Designing a Nanobody Against a YchJ Family Protein

How can a small binder grip a surface that is partly greasy and partly charged? This site, on a YchJ family protein from Neptunomonas, posed that problem. Its strands offered nonpolar side chains and exposed backbone, with acidic and basic residues close by. Covering nonpolar surface is generally favorable, but stripping water from a charge is costly unless a partner takes the water's place.

The target sequence was: MLTTPSSDQHCPCGSGLLFDKCCKSYIEGAQLAPTAQALMRSRYTAFALGAVDYLIDTTAPSKRHADDHSVISEQVKNTQWCGLTIRQCKQGQAKDSTGEVEFDAYFIANGEAGVLHERSRFYKENNQWLYIDGDVSFDKE

The starting nanobody was: DVQLVESGGGLVQPGGSLRLSCAASESISSFKLMAWYRQGPGEQRELVAVIIRDGRTFYADSVKGRFTISRDNAKNMVYLLMSNLRPEDTAVYYCNRRRSAPWGQGTQVTVSS

Predicted complex (target, then binder):
Amino acid sequence: MLTTPSSDQHCPCGSGLLFDKCCKSYIEGAQLAPTAQALMRSRYTAFALGAVDYLIDTTAPSKRHADDHSVISEQVKNTQWCGLTIRQCKQGQAKDSTGEVEFDAYFIANGEAGVLHERSRFYKENNQWLYIDGDVSFDKE
Amino acid sequence: DVQLVESGGGLVQPGGSLRLSCAASESISSFKLMAWYRQGPGEQRELVAVIIRDGRTFYADSVKGRFTISRDNAKNMVYLLMSNLRPEDTAVYYCNRRRSAPWGQGTQVTVSS
């Protein structure tokens, strides 16, 4: 079930902004994320809130699969996201066509707290940033 | 090799308070997260509280509003302040820094009249 925070709650992505001033317009389709970092923050927020269609729609078409909705829905149900820290961005600005975002995402799954580290790759096509893939590791310091 | 040692447990009456301590053998300032878990008699270990490096905290529903996790980087300590304790809080309490790290001995908390 999709859970949407109220407009007076801080965005789950940890930007310090209210949800309606941060990721809401991207997830709802009112605007496209202008940078790779904005896309990455909005995808994190989509995972946290269960906005599965947004995750599919912002994934590079070549990386999509027919069963994505069910697979992503299960991932959302089994994971509680607790925080996000951006570590580094390489390119990914509004004028760029590719970008990387390195981050730590904190989570609770199977009754245990953990941290996911990812260096995610993005590209822009038709003025839309899209997630490609990333180098993922868990619980590294 | 980081060692974590739990302490501060004991026998307490319902409604009482305890502060658990988790002492680290190395600096904790670089740890991405610290967490408290507990294991009651015959039960599986369950997550109680999490604190991440930027100070944000998260709690199991069963302890929200009663327990507070905190950290003191200067002292290399993580704390769990438990208030309004109930018999169901009886457990061995463990701290840990990551899912794959070895568990310590824990500290026993017993809530009984």

All structures and effects here were computed, and none rests on a binding measurement. Residues are numbered sequentially along each chain, without an antibody numbering scheme. A script chose the mutations, always in the binder, and each design was compared with the best so far, called the reference.

The first design was F31Y/K32R, in CDR1. F31 grazed target E141. K32 made a salt bridge to target D104, packed on Y106, V115, K140 and E141, and hydrogen-bonded to the K140 backbone. The pair seemed strongly unfavorable to predicted binding. R32 kept the salt bridge but lost target K140 and the packing on E141, while Y31 had no steady contact. Arginine's broad tip may have fitted less well than lysine's, though the tyrosine could share the blame.

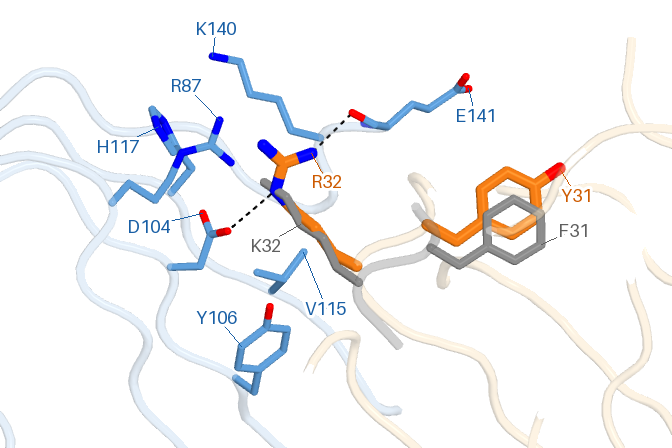
K32R and F31Y near target R87, D104, Y106, K140 and E141, with old side chains gray, new ones orange and target residues blue. The close-ups each come from a single predicted structure, whose polar contacts are dashed; a bond that most other predictions lack is treated as absent in the text.

L33M/V50E altered L33, which rested on target Y106, A113 and G114, and V50, which rested on A113. With these mutations, predicted affinity fell sharply. No reliable pose emerged, so new contacts could not be read. A carboxylate against a nonpolar patch was a plausible cause, but methionine was not tested alone.

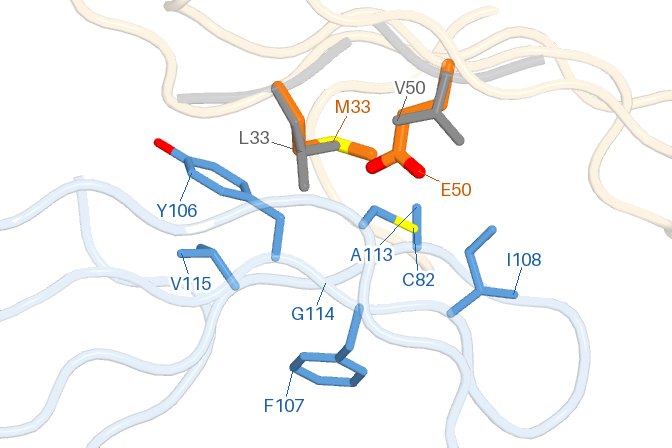
L33M and V50E, laid onto the earlier design's pose, near target C82, Y106, I108 and A113.

In S30R/A101Q, the old serine only brushed target E141, and the CDR3 alanine had no steady contact. When the pair was introduced, the predicted verdict was improvement. R30 still only brushed E141 and Q101 found no partner, so the contacts did not explain the gain. This design became the reference.

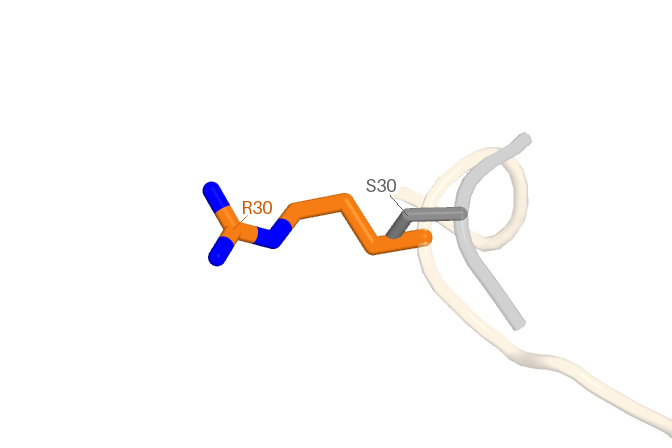
S30R, with no target residue close enough to be drawn.

F58L/R99K came next. F58 packed on target C82, while R99 lay along target F107, E112, A113 and G114 and formed a salt bridge with D139. Placed in the reference, the pair appeared unfavorable to computed binding. L58 still covered C82, but K99 merely grazed E112 and D139. Lysine preserved the charge, so arginine's reach and flat guanidinium group probably mattered too.

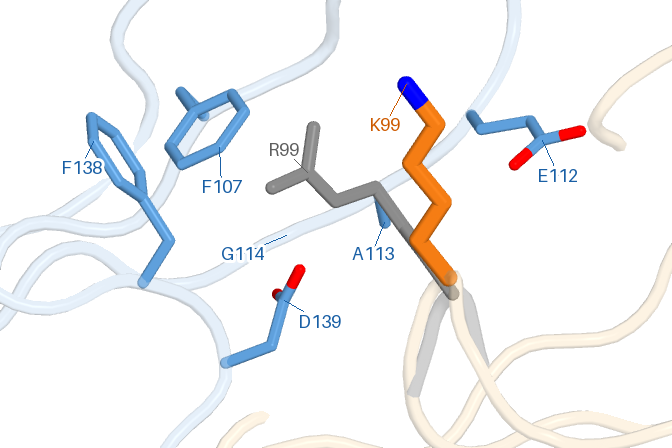
R99K near target F107, E112, A113, G114 and D139.

R30Y/V50M replaced a residue skimming target E141 and another packed on target A113. The binder's predicted affinity held steady, and the reference stayed. Y30 remained peripheral, while M50 kept A113 and also reached target C82. Position 50 apparently had room for a flexible nonpolar chain, although more contact brought no evident benefit.

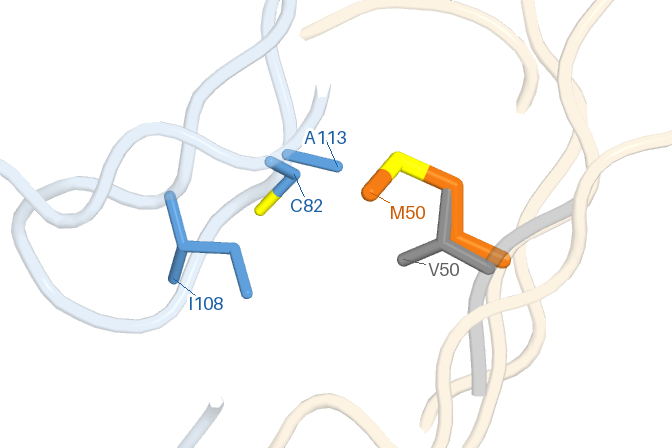
V50M near target C82, I108 and A113.

F31R/R97K changed two neighbors of target E141: F31 packed on it, and R97 made a salt bridge to it. Here the computed verdict was severe impairment. R31 still packed on E141, but K97 had no steady contact, and binder R99 lost its packing on target D139. Lysine may have been too short to maintain the bridge.

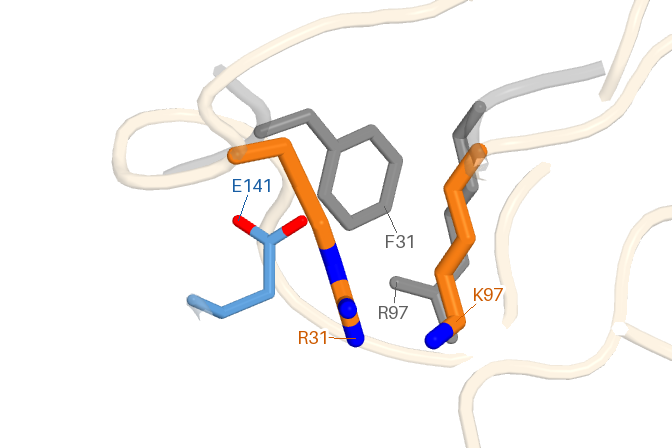
F31R and R97K beside target E141.

L33V/R99Q targeted the leucine on target Y106, A113 and G114 and the arginine bridging to target D139. These mutations seemed highly unfavorable to modelled binding. V33 scarcely reached A113, and Q99 made only a backbone hydrogen bond with D139. Binder R30 gained a salt bridge to target E141, but this presumably could not offset the loss of so much packing along with the D139 bridge.

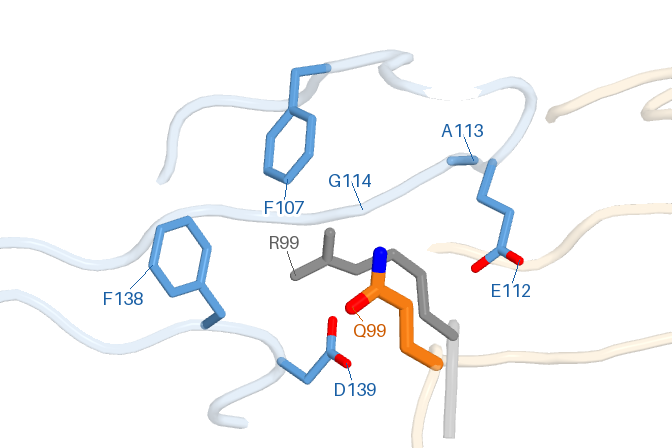
R99Q near target F107, E112, A113, G114 and D139.

R30W/L33Y put aromatic rings in place of R30, at the fringe of target E141, and L33, on target Y106, A113 and G114. Through this change, expected affinity fell. W30 stayed marginal. Y33 kept leucine's partners, added target V115 and hydrogen-bonded to the A113 backbone, while binder R99 lost its packing on target E112. The larger ring may have disturbed its neighbors, a reminder that added contacts need not mean a better fit.

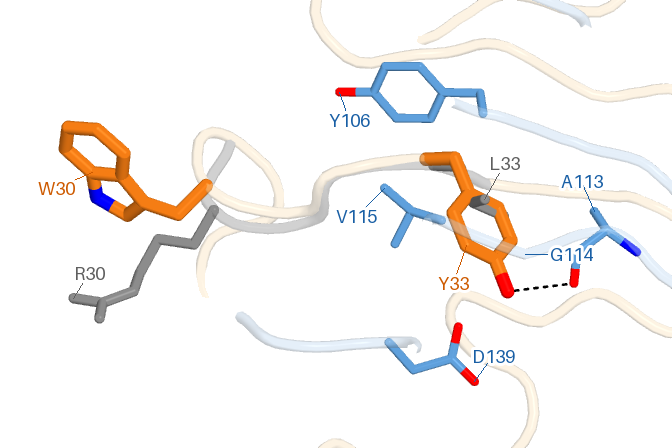
L33Y and R30W, with target Y106, A113, G114, V115 and D139.

I52Y/F58M changed two CDR2 residues, I52 on target Y106 and F58 on target C82. Once they were introduced, the prediction was for a large impairment. The model could not settle on a trustworthy pose. Tyrosine may have crowded Y106, but neither mutation could be singled out.

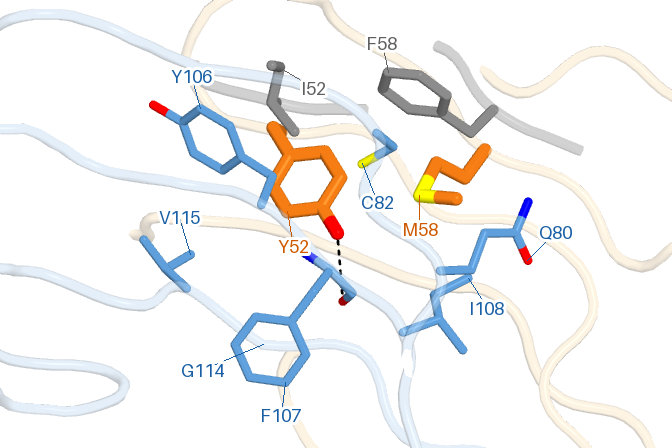
I52Y and F58M near target Q80, C82, Y106 and I108.

In R53P/S100D, the old arginine sat near the like charge of target R87, and the serine had no steady contact. The pair seemed favorable to predicted binding. P53 packed on target Y106, while D100 found no partner. Nearby, binder I52 gained target G83, binder R56 moved its hydrogen bond from the backbone of target L84 to that of P12, and binder K32 and L33 came off Y106 in this model. Trading repulsion for nonpolar packing was a likely benefit, though aspartate's share was unknown. Both mutations entered the reference.

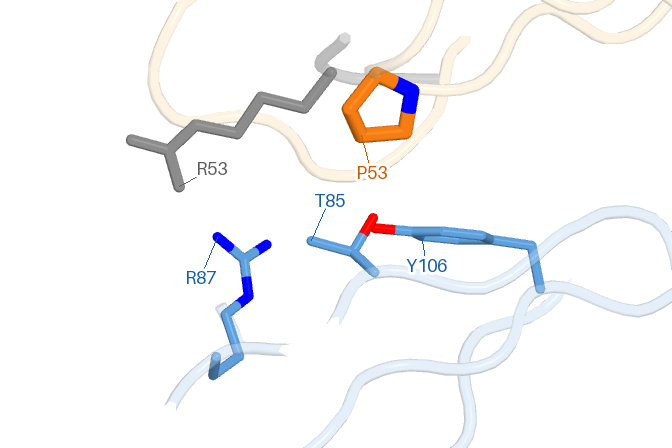
R53P near target T85, R87 and Y106.

F58T/Q101E replaced the ring on target C82 and a glutamine without steady contacts. With these mutations the computed affinity rose. T58 packed on both C82 and target I108, whereas E101 remained unengaged. Reaching I108 may have helped, and a ring was evidently not required here. This became the new reference.

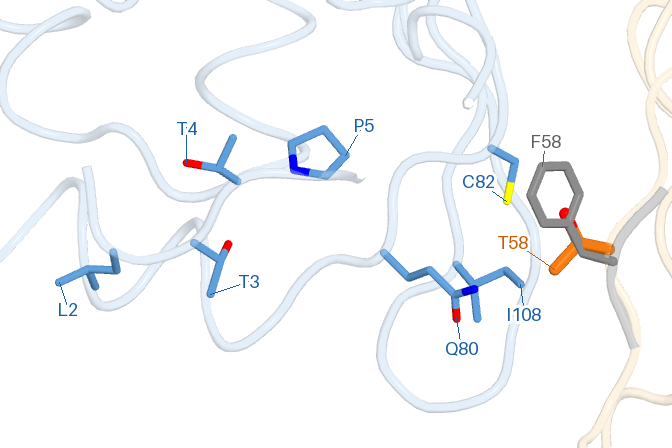
F58T near target Q80, C82 and I108.

L33W/R99I followed. In the reference, L33 touched target Y106, A113, G114 and V115, and R99 retained its packing and its bridge to target D139. The predicted verdict was heavy impairment. W33 kept the same partners, but I99 packed only on target E112, and binder K32 lost its packing on target D104. A short branched hydrocarbon could supply neither arginine's reach nor its charge, which probably contributed.

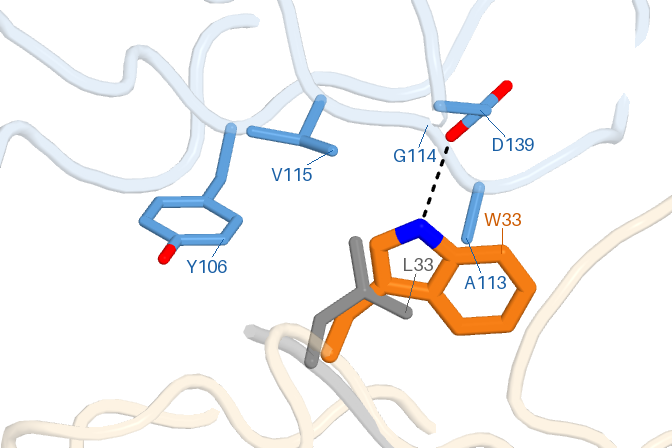
L33W near target Y106, A113, G114, V115 and D139.

D54S/R97S removed an aspartate with no steady contact and the arginine paired with target E141. The combination appeared very unfavorable to predicted binding. Neither serine engaged the target, and binder K32 also lost its salt bridge to target D104. The two bridges may have supported one another, although an indirect role for D54 could not be excluded.

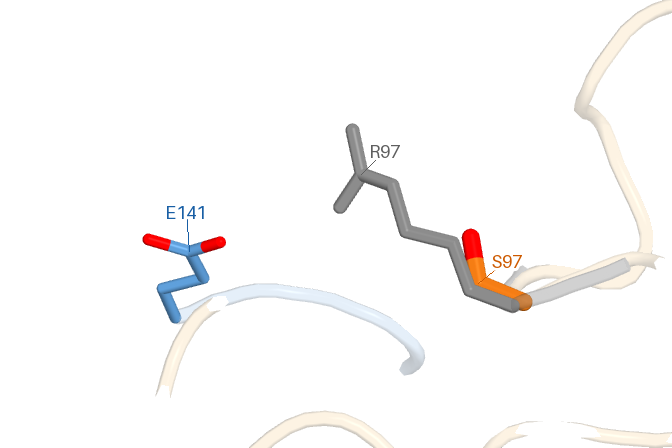
R97S beside target E141.

R30N/E101A changed R30, which only grazed target E141, and E101, which had no steady partner. Modelled affinity held steady, and the reference was retained. The new residues were equally peripheral, while binder R98 gained a salt bridge to E141. Neither charge seemed essential, even though both positions had changed in earlier gains.

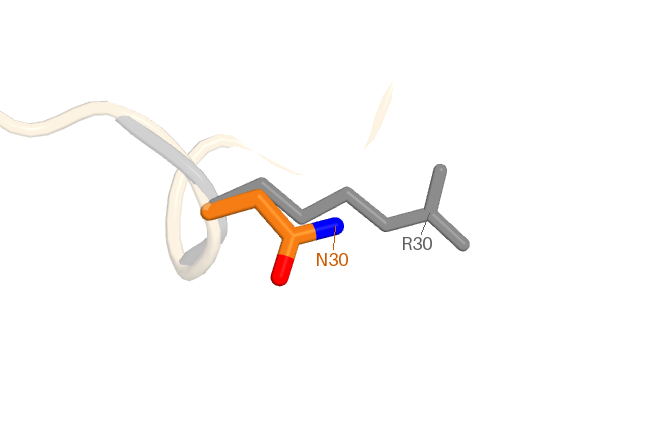
R30N, with no target residue near enough to be shown.

V50Y/R99I altered the valine now packed on target I108 and A113, together with the arginine bridging to target D139. When these were introduced, computed binding was badly impaired. No dependable pose was found. R99I had already accompanied a large loss, so this result said little about tyrosine at position 50.

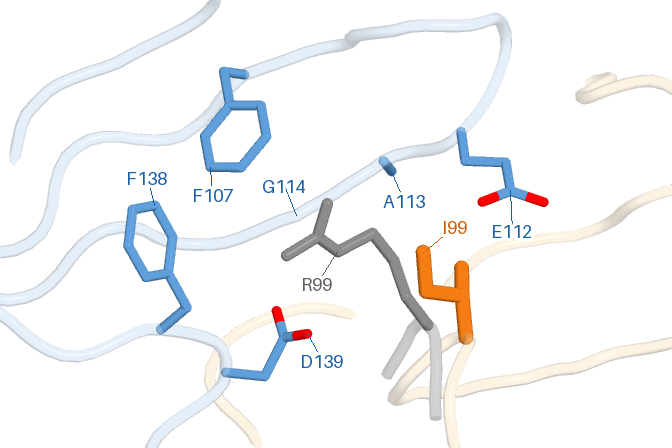
R99I near target F107, E112, A113, G114 and D139.

R30S/P53R restored two starting residues, replacing the arginine brushing target E141 and the proline on target Y106. The reversion seemed unfavorable to predicted binding. S30 had no steady contact, R53 hardly touched Y106, and the contacts of binder I52 with target G83 and binder R56 with target P12 disappeared. Since position 30 had tolerated other residues, position 53 was the likelier cause.

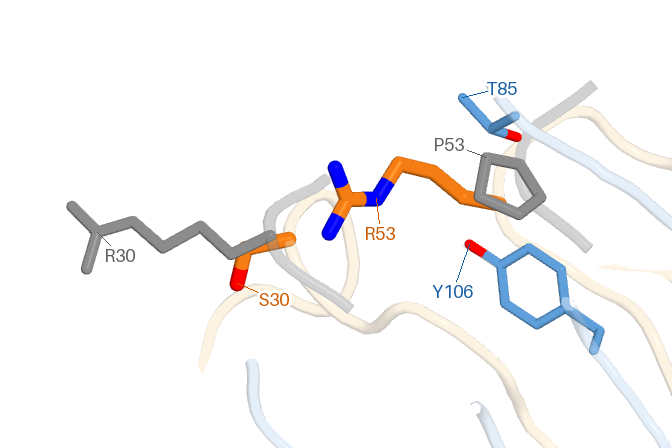
P53R and R30S, with target T85 and Y106.

P53F/T58W enlarged the proline on target Y106 and the threonine on target C82 and I108. Expected affinity held steady, leaving the reference unchanged. Both rings kept those partners, with F53 adding target T85 and R87 and W58 adding target Q80. Binder V50, I52 and R56 gave up their contacts with target I108, G83 and P12, respectively, so gains and losses may have cancelled.

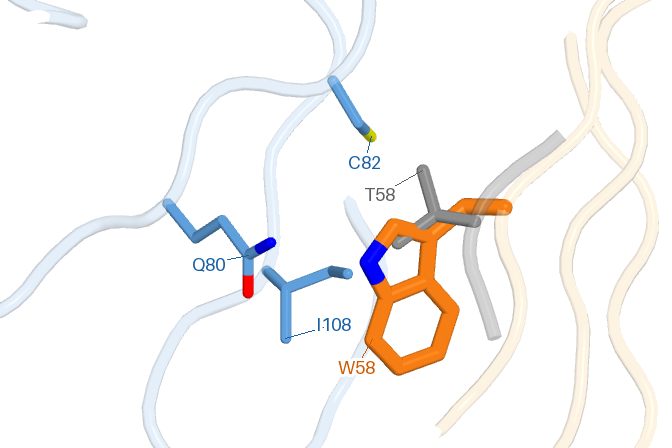
T58W near target Q80, C82 and I108.

F31H/R97H replaced the phenylalanine grazing target E141 and the arginine bridging to it. The predicted verdict was impairment. H31 still grazed E141, but H97 made no steady contact. Histidine, shorter and mostly neutral, probably could not sustain the salt bridge, which lysine and serine had also lost.

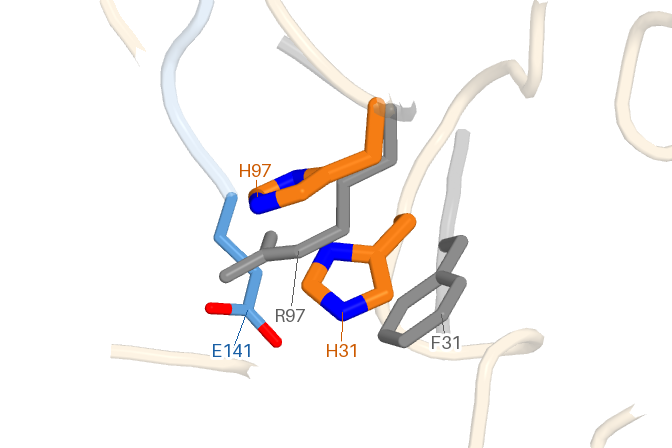
F31H and R97H beside target E141.

The best design overall was the reference established by F58T/Q101E. It carried S30R, R53P, F58T, S100D and A101E relative to the start, was predicted to bind far better, and had a confidently modelled interface.

Its sequence was: DVQLVESGGGLVQPGGSLRLSCAASESISRFKLMAWYRQGPGEQRELVAVIIPDGRTTYADSVKGRFTISRDNAKNMVYLLMSNLRPEDTAVYYCNRRRDEPWGQGTQVTVSS

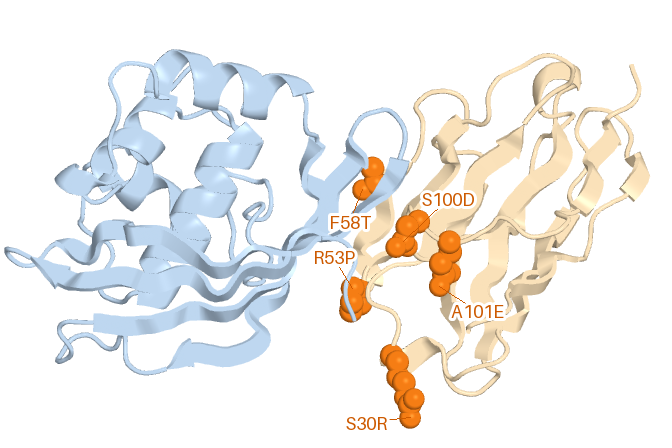
The final complex, with the target pale blue, the binder pale orange and side chains differing from the start as orange spheres.

Although mutations always came in pairs, the predictions consistently favored keeping the binder's basic anchors: K32 against target D104, R97 against target E141, and R99 along the target strands and against D139. Every design that replaced one fared worse, even when the charge was conserved.

Around those anchors, the predictions favored moderate nonpolar side chains at binder L33, L47, V50 and I52, covering target Y106, I108 and A113, with binder Y37 bonded to the A113 backbone. They favored an uncharged residue such as proline or phenylalanine at binder position 53, and one reaching target C82 and I108 at position 58. Binder positions 30 and 101 were tolerant. The changes to avoid, on these predictions, were replacing the anchors, resizing L33, putting a negative charge at position 50, and returning a positive charge to position 53 near target R87.